The target is a Fis family transcriptional regulator from Caballeronia, possibly just one domain of it.

Target sequence: MSLQFHLALAACRQQGNGNSYQFNELLRALYIAYHLQEMGFGALPLQVFAGAEFGMNASLSKRKEDQAWFVDARTASLLEQILALHDYQLSAIRLKDLTTAIERLEHFIRSQRASPLPNELRVEARKLAAELPSEAESPRPTKQDKHS

Starting binder, a 70-residue miniprotein: SLKEELEKRIEKIIKKFNKELSKVVKEVKEESAEKGNEDELVGVKSRLLKAGEKSYEEIQALLAEIEALN

Predicted structure:
């Protein structure tokens, strides 16, 4: 189960390689992991969830080709943390805990709200993204050389 | 091999999902463009998550079959 999420991230972080199913797997994992943490399973900073959600919302809002199911490097890094948390959660929870988290996700979906996260964190994530220059995705050449 | 056949079935389900979802997302974006960007995001996300739940269950069943073969 968790392997599929990690494979989905590997695909979506490569431009032109991910698909809407894999993107959806990541979005489901993000929200399920968030709800499980709110139930007491994990302690990842909530800013990580809000930042990942912001990056995924930005992808969903683009008018680009339907096949461009891509997450940028910052969003991918945040999703790595969420998937590591979720691996722990899957090892620690009972089926009823997972069922409850899925029910909360379904409730959110039907609520017609944009996010289950507190609005203040969403505003913070938007502000942080607006402060990042477009060159943040294309680091300086000296940075690239350090990691050959 | 039987494993490769099941993997090909999973790929076909995903391909069908992607084709169908692209149509639905395009329709939602066209409708929501008349109403606003927030409504567009809510609509696209809701359709994606709901559609994914069904295909996810189908694919999990096939993955379980592959696991049983190993």
């Amino acid at each position: 189960m968790s392997l599929q999420f990690h494979l989905a991230l590997a695909a979506c972080r490569q431009q032109g390689n991910g698909n809407s199913y894999q993107f959806n797997e990541l979005l489901r994992a993000l929200y399920i992991a968030y709800h499980l943490q709110e139930m007491g399973f994990g302690a990842l900073p909530l800013q990580v969830f809000a930042g990942a959600e912001f990056g995924m919302n930005a992808s969903l809002s683009k008018r680009k080709e339907d096949q461009a199911w891509f997450v940028d490097a910052r969003t991918a890094s945040l999703l790595e943390q969420i998937l590591a948390l979720h691996d722990y959660q899957l090892s620690a929870i009972r089926l009823k805990d997972l069922t409850t988290a899925i029910e909360r996700l379904e409730h959110f979906i039907r609520s017609q709200r944009a996010s289950p996260l507190p609005n203040e964190l969403r505003v913070e994530a938007r502000k942080l993204a607006a402060e990042l220059p477009s060159e943040a995705e294309s680091p300086r050449p000296t940075k690239q050389d350090k990691h050959s | 091999s039987l494993k490769e056949e099941l993997e090909k079935r999973i790929e076909k389900i995903i391909k069908k999902f992607n084709k169908e979802l692209s149509k639905v997302v395009k329709e939602v974006k066209e409708e929501s463009a008349e109403k606003g960007n927030e409504d567009e995001l809510v609509g696209v996300k809701s359709r994606l998550l709901k559609a994914g739940e069904k295909s996810y269950e189908e694919i999990q069943a096939l993955l379980a079959e592959i696991e049983a073969l190993n």

Every structure and every effect on binding described here is predicted by computer, not measured.

What happens when the binder takes L49W, E53N and S55Y together? L49 packs against the target's L27, R28, Y31 and I109, binder E53 sits near the like-charged target E106, and S55 grazes target Y21. The predicted effect is negative, and the starting design remains the incumbent, the best so far. The mutant has no reliable pose. Tryptophan may be too bulky for the leucine's site, but any of the changes could be responsible.

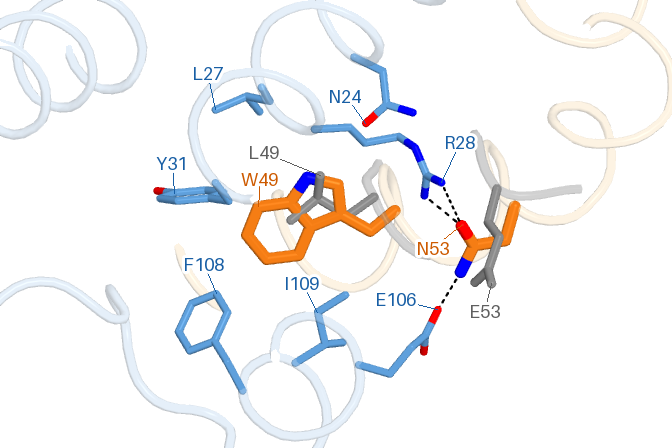
L49W and E53N near target L27, R28, Y31, E106 and I109, with old side chains gray, new ones orange and target residues blue. Each close-up shows one of several predicted models, with close polar atoms joined by dashes; only those that persist from model to model count as bonds in the text.

How does the binder fare with K29E, S46Q and I59W? K29 hydrogen-bonds to the backbone of target L60 and K62, S46 brushes target I109 and Q112, and I59 rests on target Y21. The set is predicted to be very harmful and is dropped. No dependable pose emerges. Glutamate cannot donate hydrogen bonds as lysine does, which is one possible cause.

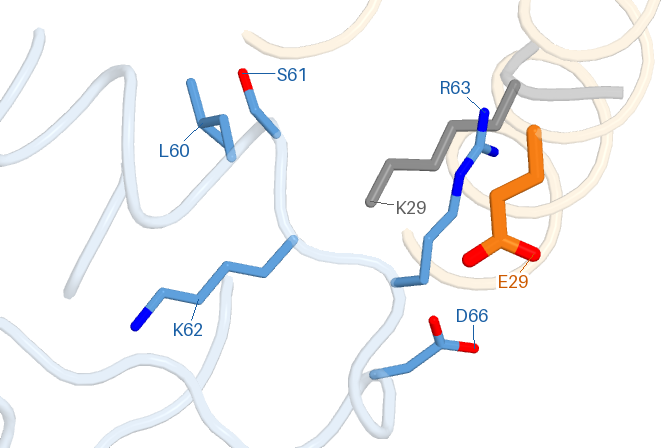
K29E, laid onto the earlier design's pose, beside target L60, S61, K62 and R63.

What does L49V do alone? The binder's leucine lies among target L27, R28, Y31 and I109. The predicted effect is negative, so leucine stays. The mutant cannot be placed with confidence; the shorter valine probably fails to fill this largely hydrophobic site.

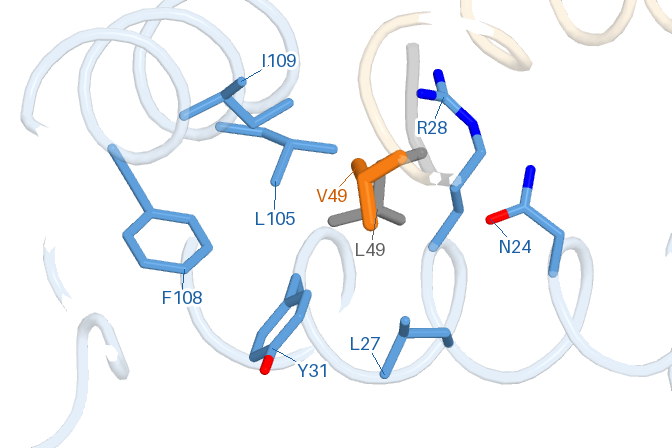
L49V among target L27, R28, Y31 and I109.

And L49D, at the same leucine, whose neighbors include the target's positively charged R28? This change is predicted to be very harmful and is discarded. Again the pose is uncertain. Burying a carboxylate among greasy side chains likely costs more than a nearby arginine can repay.

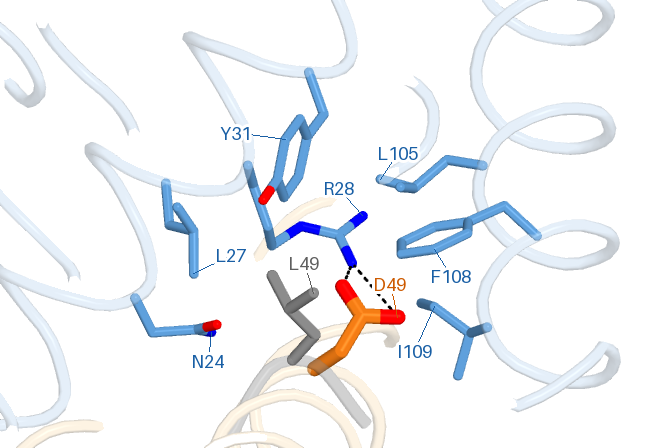
L49D among target L27, R28, Y31 and I109.

What about L21W, in the binder's first helix, where leucine packs on target S20? The predicted effect is positive, and this mutant becomes the incumbent. The tryptophan itself only skims S20, but binder V25 now meets target W69, K45 meets target L60, and binder E53 packs on target E106. The gain may come from a subtle reseating of the binder, since the ring's own contacts do not explain it.

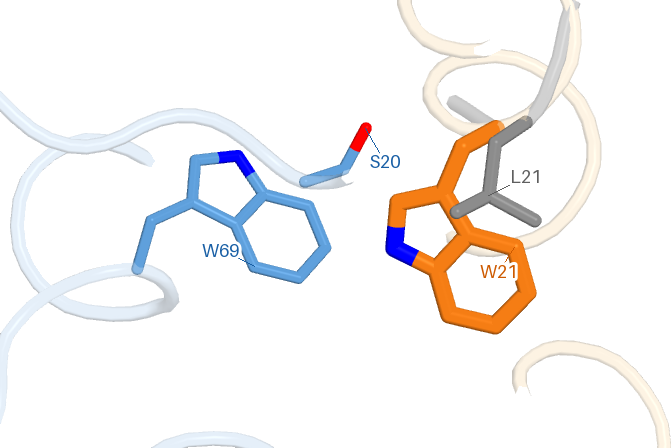
L21W with target S20 and W69.

What follows from N18F? The binder's asparagine touches target N19 and hydrogen-bonds to the side chain of S20 and the backbone of S20 and Y21. The predicted effect is strongly negative, and the change is rejected. There is no trustworthy pose, plausibly because a phenyl ring cannot supply the hydrogen bonds that hold the start of this target helix.

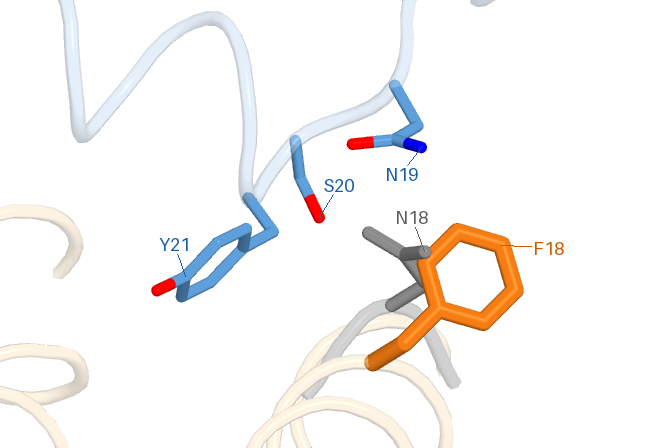
N18F beside target N19, S20 and Y21.

How about L48Y, where a leucine of the binder's second helix packs on target N24? It is predicted to be very harmful, so L48 is kept. With no firm pose to inspect, one can only infer that the longer, rigid ring lacks room.

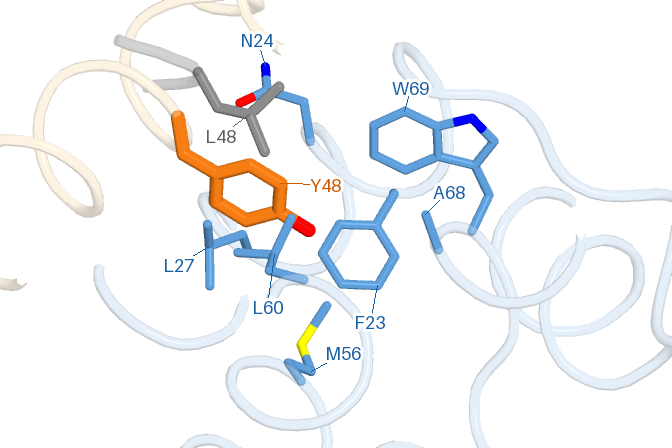
L48Y, laid onto the earlier design's pose, near target F23, N24, L27 and L60.

What comes of V44L, E53D and Q60F? In the incumbent, V44 has no steady partner, binder E53 lies against target E106, and Q60 just reaches target Q4. The predicted effect is strongly negative, and none is retained. The mutant has no convincing pose, and these modest original contacts do not explain so large a loss.

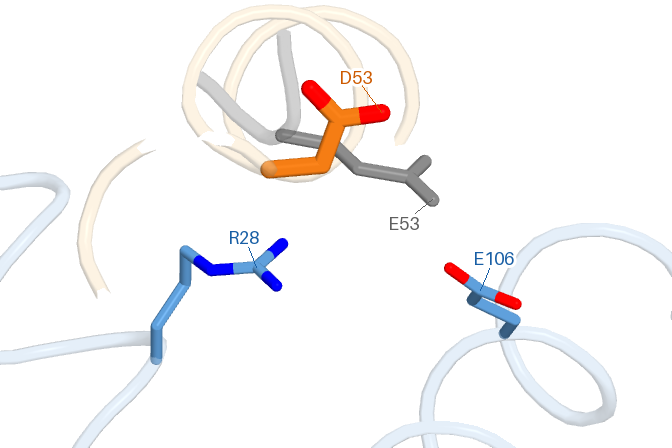
E53D with target R28 and E106.

What if the binder carries W21R, E38R and I59S? W21 skims target S20, E38 in the loop has no lasting contact, and I59 packs on target Y21. The combination is predicted to be very harmful, leaving the incumbent in place. The pose is unresolved. Serine would offer Y21 less hydrophobic surface, but its share cannot be separated from that of the new arginines.

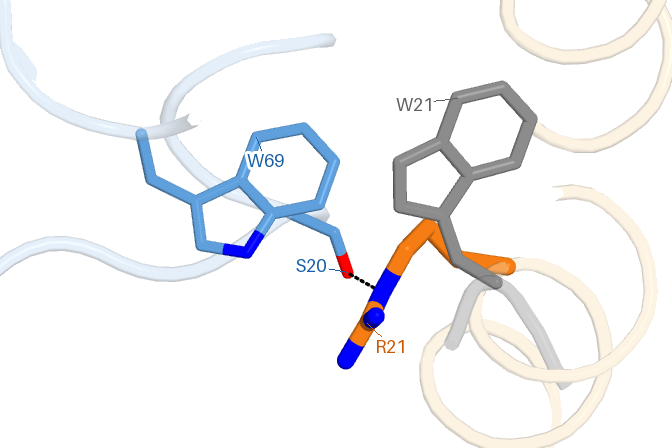
W21R with target S20 and W69.

Where do W21L, L41S and S46Y lead? W21 lightly touches target S20, L41 packs on target S61, and S46 hydrogen-bonds to the backbone of target I109. The predicted effect is strongly negative, and the set is abandoned without a reliable pose. Returning to L21 presumably gives up the earlier gain, while the other changes may cost loop packing and a hydrogen bond.

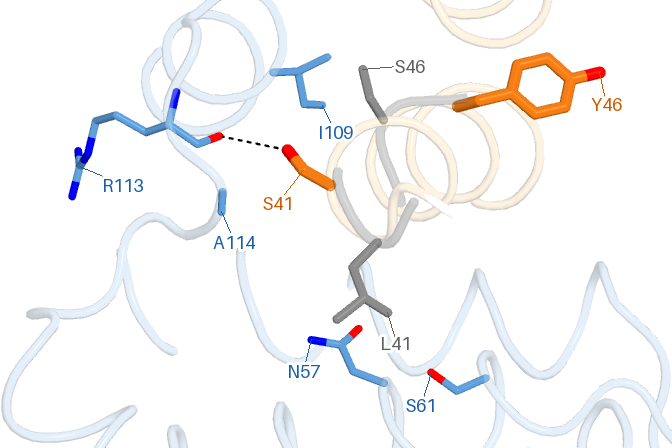
L41S and S46Y near target N57, S61, I109, R113 and A114.

What results from N18D, K45F and Y56H? N18 hydrogen-bonds to target S20 and Y21. K45 packs on target L27, N57 and L60, hydrogen-bonds to Y31, N57 and the backbone of A114, and forms a salt bridge with the target's E53. Y56 lies on target F5 and R28. The set is predicted to be very helpful, and all three changes join W21 in the new incumbent.

The pose shifts. D18 hydrogen-bonds to target S20, F45 packs on target L27, E53, M56, N57 and L60, and H56 rests on target Y21 and R28 while hydrogen-bonding to E25 and R28. Binder W21 gains target F23 and N24, although V42, L48 and binder E53 lose some packing. Aspartate suits the start of a helix, and phenylalanine may fill a partly greasy site without burying a charge. No single change can be given the credit.

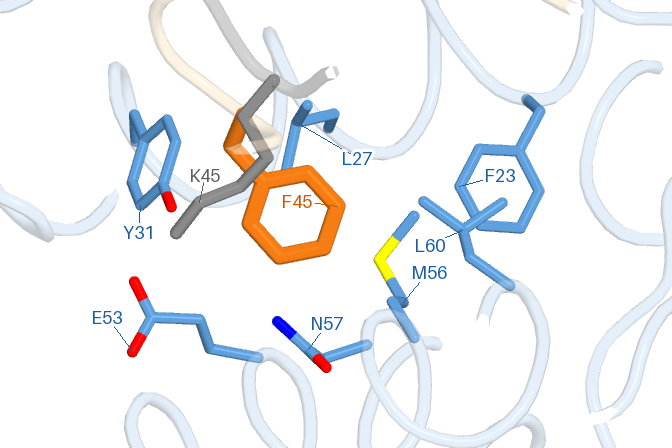
K45F among target L27, Y31, E53, M56, N57 and L60.

How do W21Q, S22D and H56Y compare? W21 now packs on target S20, F23, N24 and W69, S22 brushes target R63 and W69, and H56 engages target Y21, E25 and R28. The set is predicted to be harmless but no improvement, so the incumbent stands. Q21 still touches S20 and W69 and hydrogen-bonds to N24, D22 forms a salt bridge with R63, and Y56 packs on Y21, N24, E25 and R28. The new polar contacts may offset those lost.

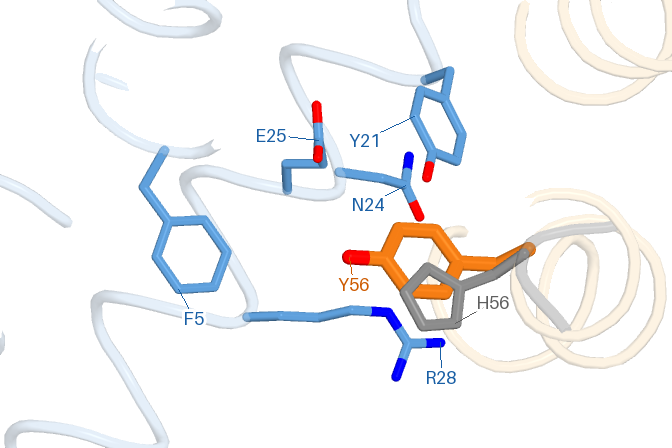
H56Y with target Y21, N24, E25 and R28.

What do S46Q, K50R and E53S bring? S46 packs on target F108 and K50 on target I109, while binder E53 pairs with target R110 but sits near E106. The predicted effect is neutral, and they are not adopted. Q46 and R50 hydrogen-bond to the target backbone around I109 to S111, and S53 has no steady contact. Such bonds may add little if they merely replace bonds to water.

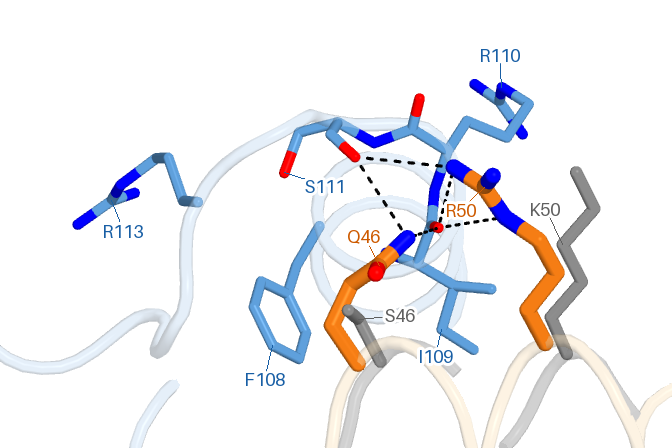
S46Q and K50R beside target F108, I109, R110 and S111.

What happens with V42W, where a valine in the binder's loop only grazes target A114? The predicted effect is strongly negative, so valine stays. W42 packs on target E53, F54 and R122, but binder E40 loses its salt bridge to R122, W21 leaves target S20, and V25 leaves target W69. The large ring seems to win its contacts by unsettling others.

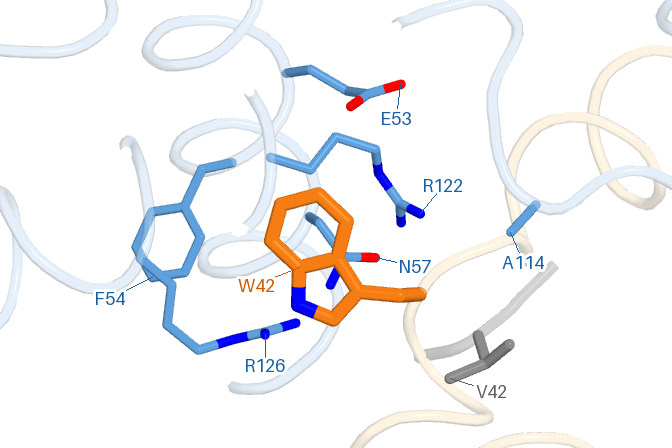
V42W near target E53, F54, A114 and R122.

And with W21Q, G43F and F45W? W21 covers target S20, F23, N24 and W69, G43 just touches target A114, and F45 occupies the site around target L27, M56 and L60. The mutant is predicted to be harmful and is set aside. Q21 hydrogen-bonds to target N24, F43 packs on target N57, L60 and S61, and W45 reaches further, to target F23, Y31, F108 and A114. Yet binder E40 loses target R122, and L41 loses target L60. The added bulk may displace the loop.

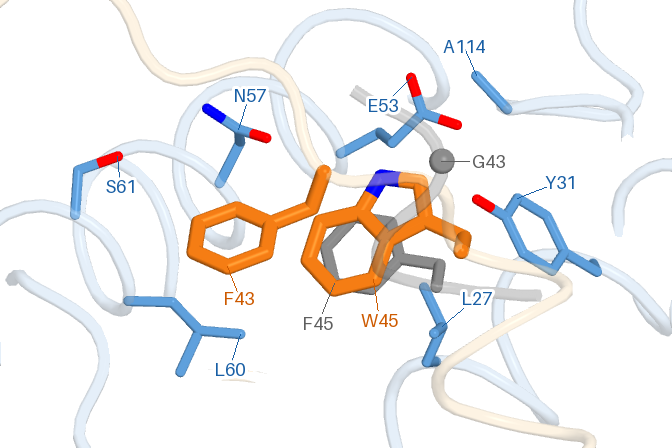
F45W and G43F among target L27, Y31, N57, L60, S61 and A114.

What is the effect of I14V, E40D and L41V? I14 packs on target Y21, E40 forms salt bridges with target R122 and R126, and L41 packs on target L60 and S61 while its backbone bonds to N57. They are predicted to be very harmful and are not kept. V14 only brushes target N19 and Y21, D40 has no steady partner, and V41 scarcely reaches N57. Each keeps its chemistry but is shorter, suggesting that reach matters.

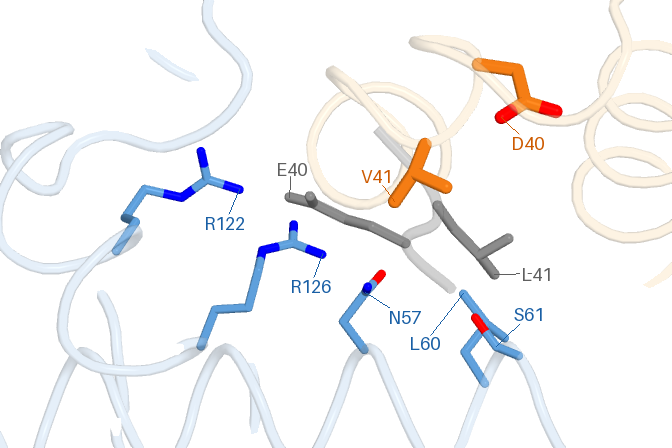
L41V and E40D near target N57, L60, S61, R122 and R126.

What about E53K, reversing the charge of a binder residue that pairs with target R110 and lies close to E106? It is predicted to be harmless, without enough gain to displace the incumbent. K53 packs on E106 and forms a salt bridge with it, apparently trading one partner for another.

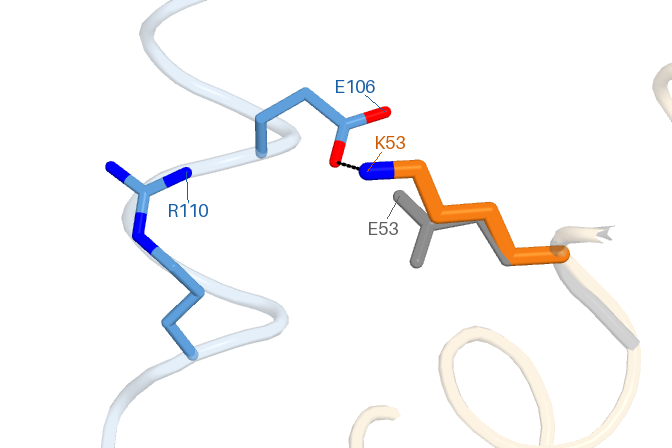
E53K with target E106 and R110.

How does L63F fare, where the binder's leucine lightly touches target Q4? The predicted effect is neutral, and the incumbent is retained. F63 packs on target Y21, but binder H56 loses its hydrogen bond to target R28, which may cancel the benefit.

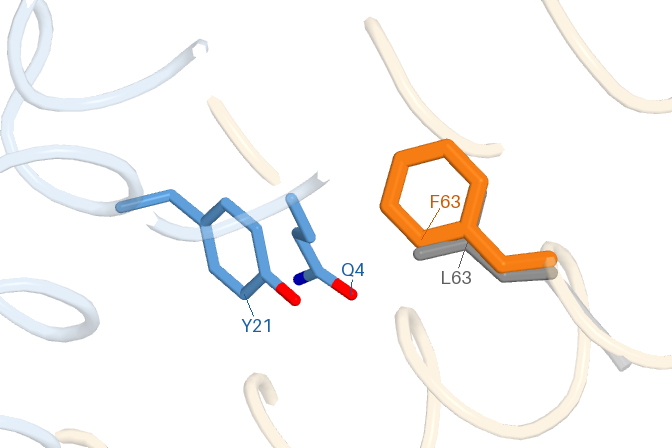
L63F with target Q4 and Y21.

The best design overall carries N18D, L21W, K45F and Y56H. It has a confidently modelled interface and is predicted to bind far better than the start.

Final sequence: SLKEELEKRIEKIIKKFDKEWSKVVKEVKEESAEKGNEDELVGVFSRLLKAGEKSHEEIQALLAEIEALN

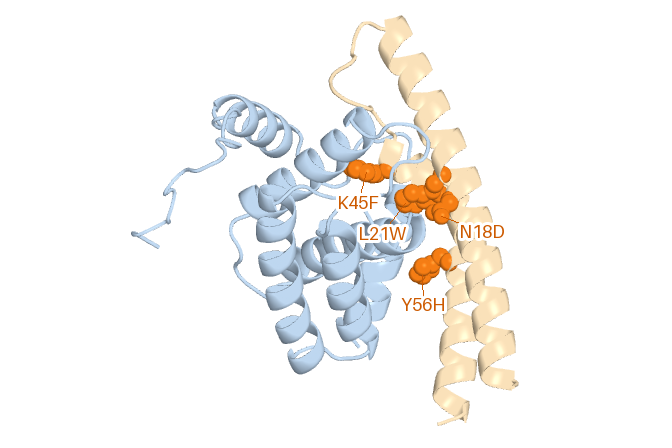
The final complex, with the target pale blue, the binder pale orange and side chains that differ from the start as orange spheres.

For this target, the predictions favor a hydrophobic center with polar anchors around it. Binder position 49 prefers leucine to valine or aspartate against target L27, Y31 and I109, and position 48 prefers leucine to tyrosine. Phenylalanine at 45, against target L27, M56 and L60, belongs to the most successful set of changes. Position 18 wants a small hydrogen-bonding side chain for target S20. Tryptophan beats leucine at 21, though glutamine there, like tyrosine for histidine at 56, is tolerated alongside other changes.

On evidence from combined changes, the predictions also favor keeping I14 and I59 on target Y21, K29 on the target backbone near L60, L41 on target L60 and S61, and E40 within reach of target R122 and R126. Binder position 53 accepts either charge. The things to avoid are a charge at 49, an aromatic ring at 18, and loop bulk that gains contacts at the expense of existing anchors.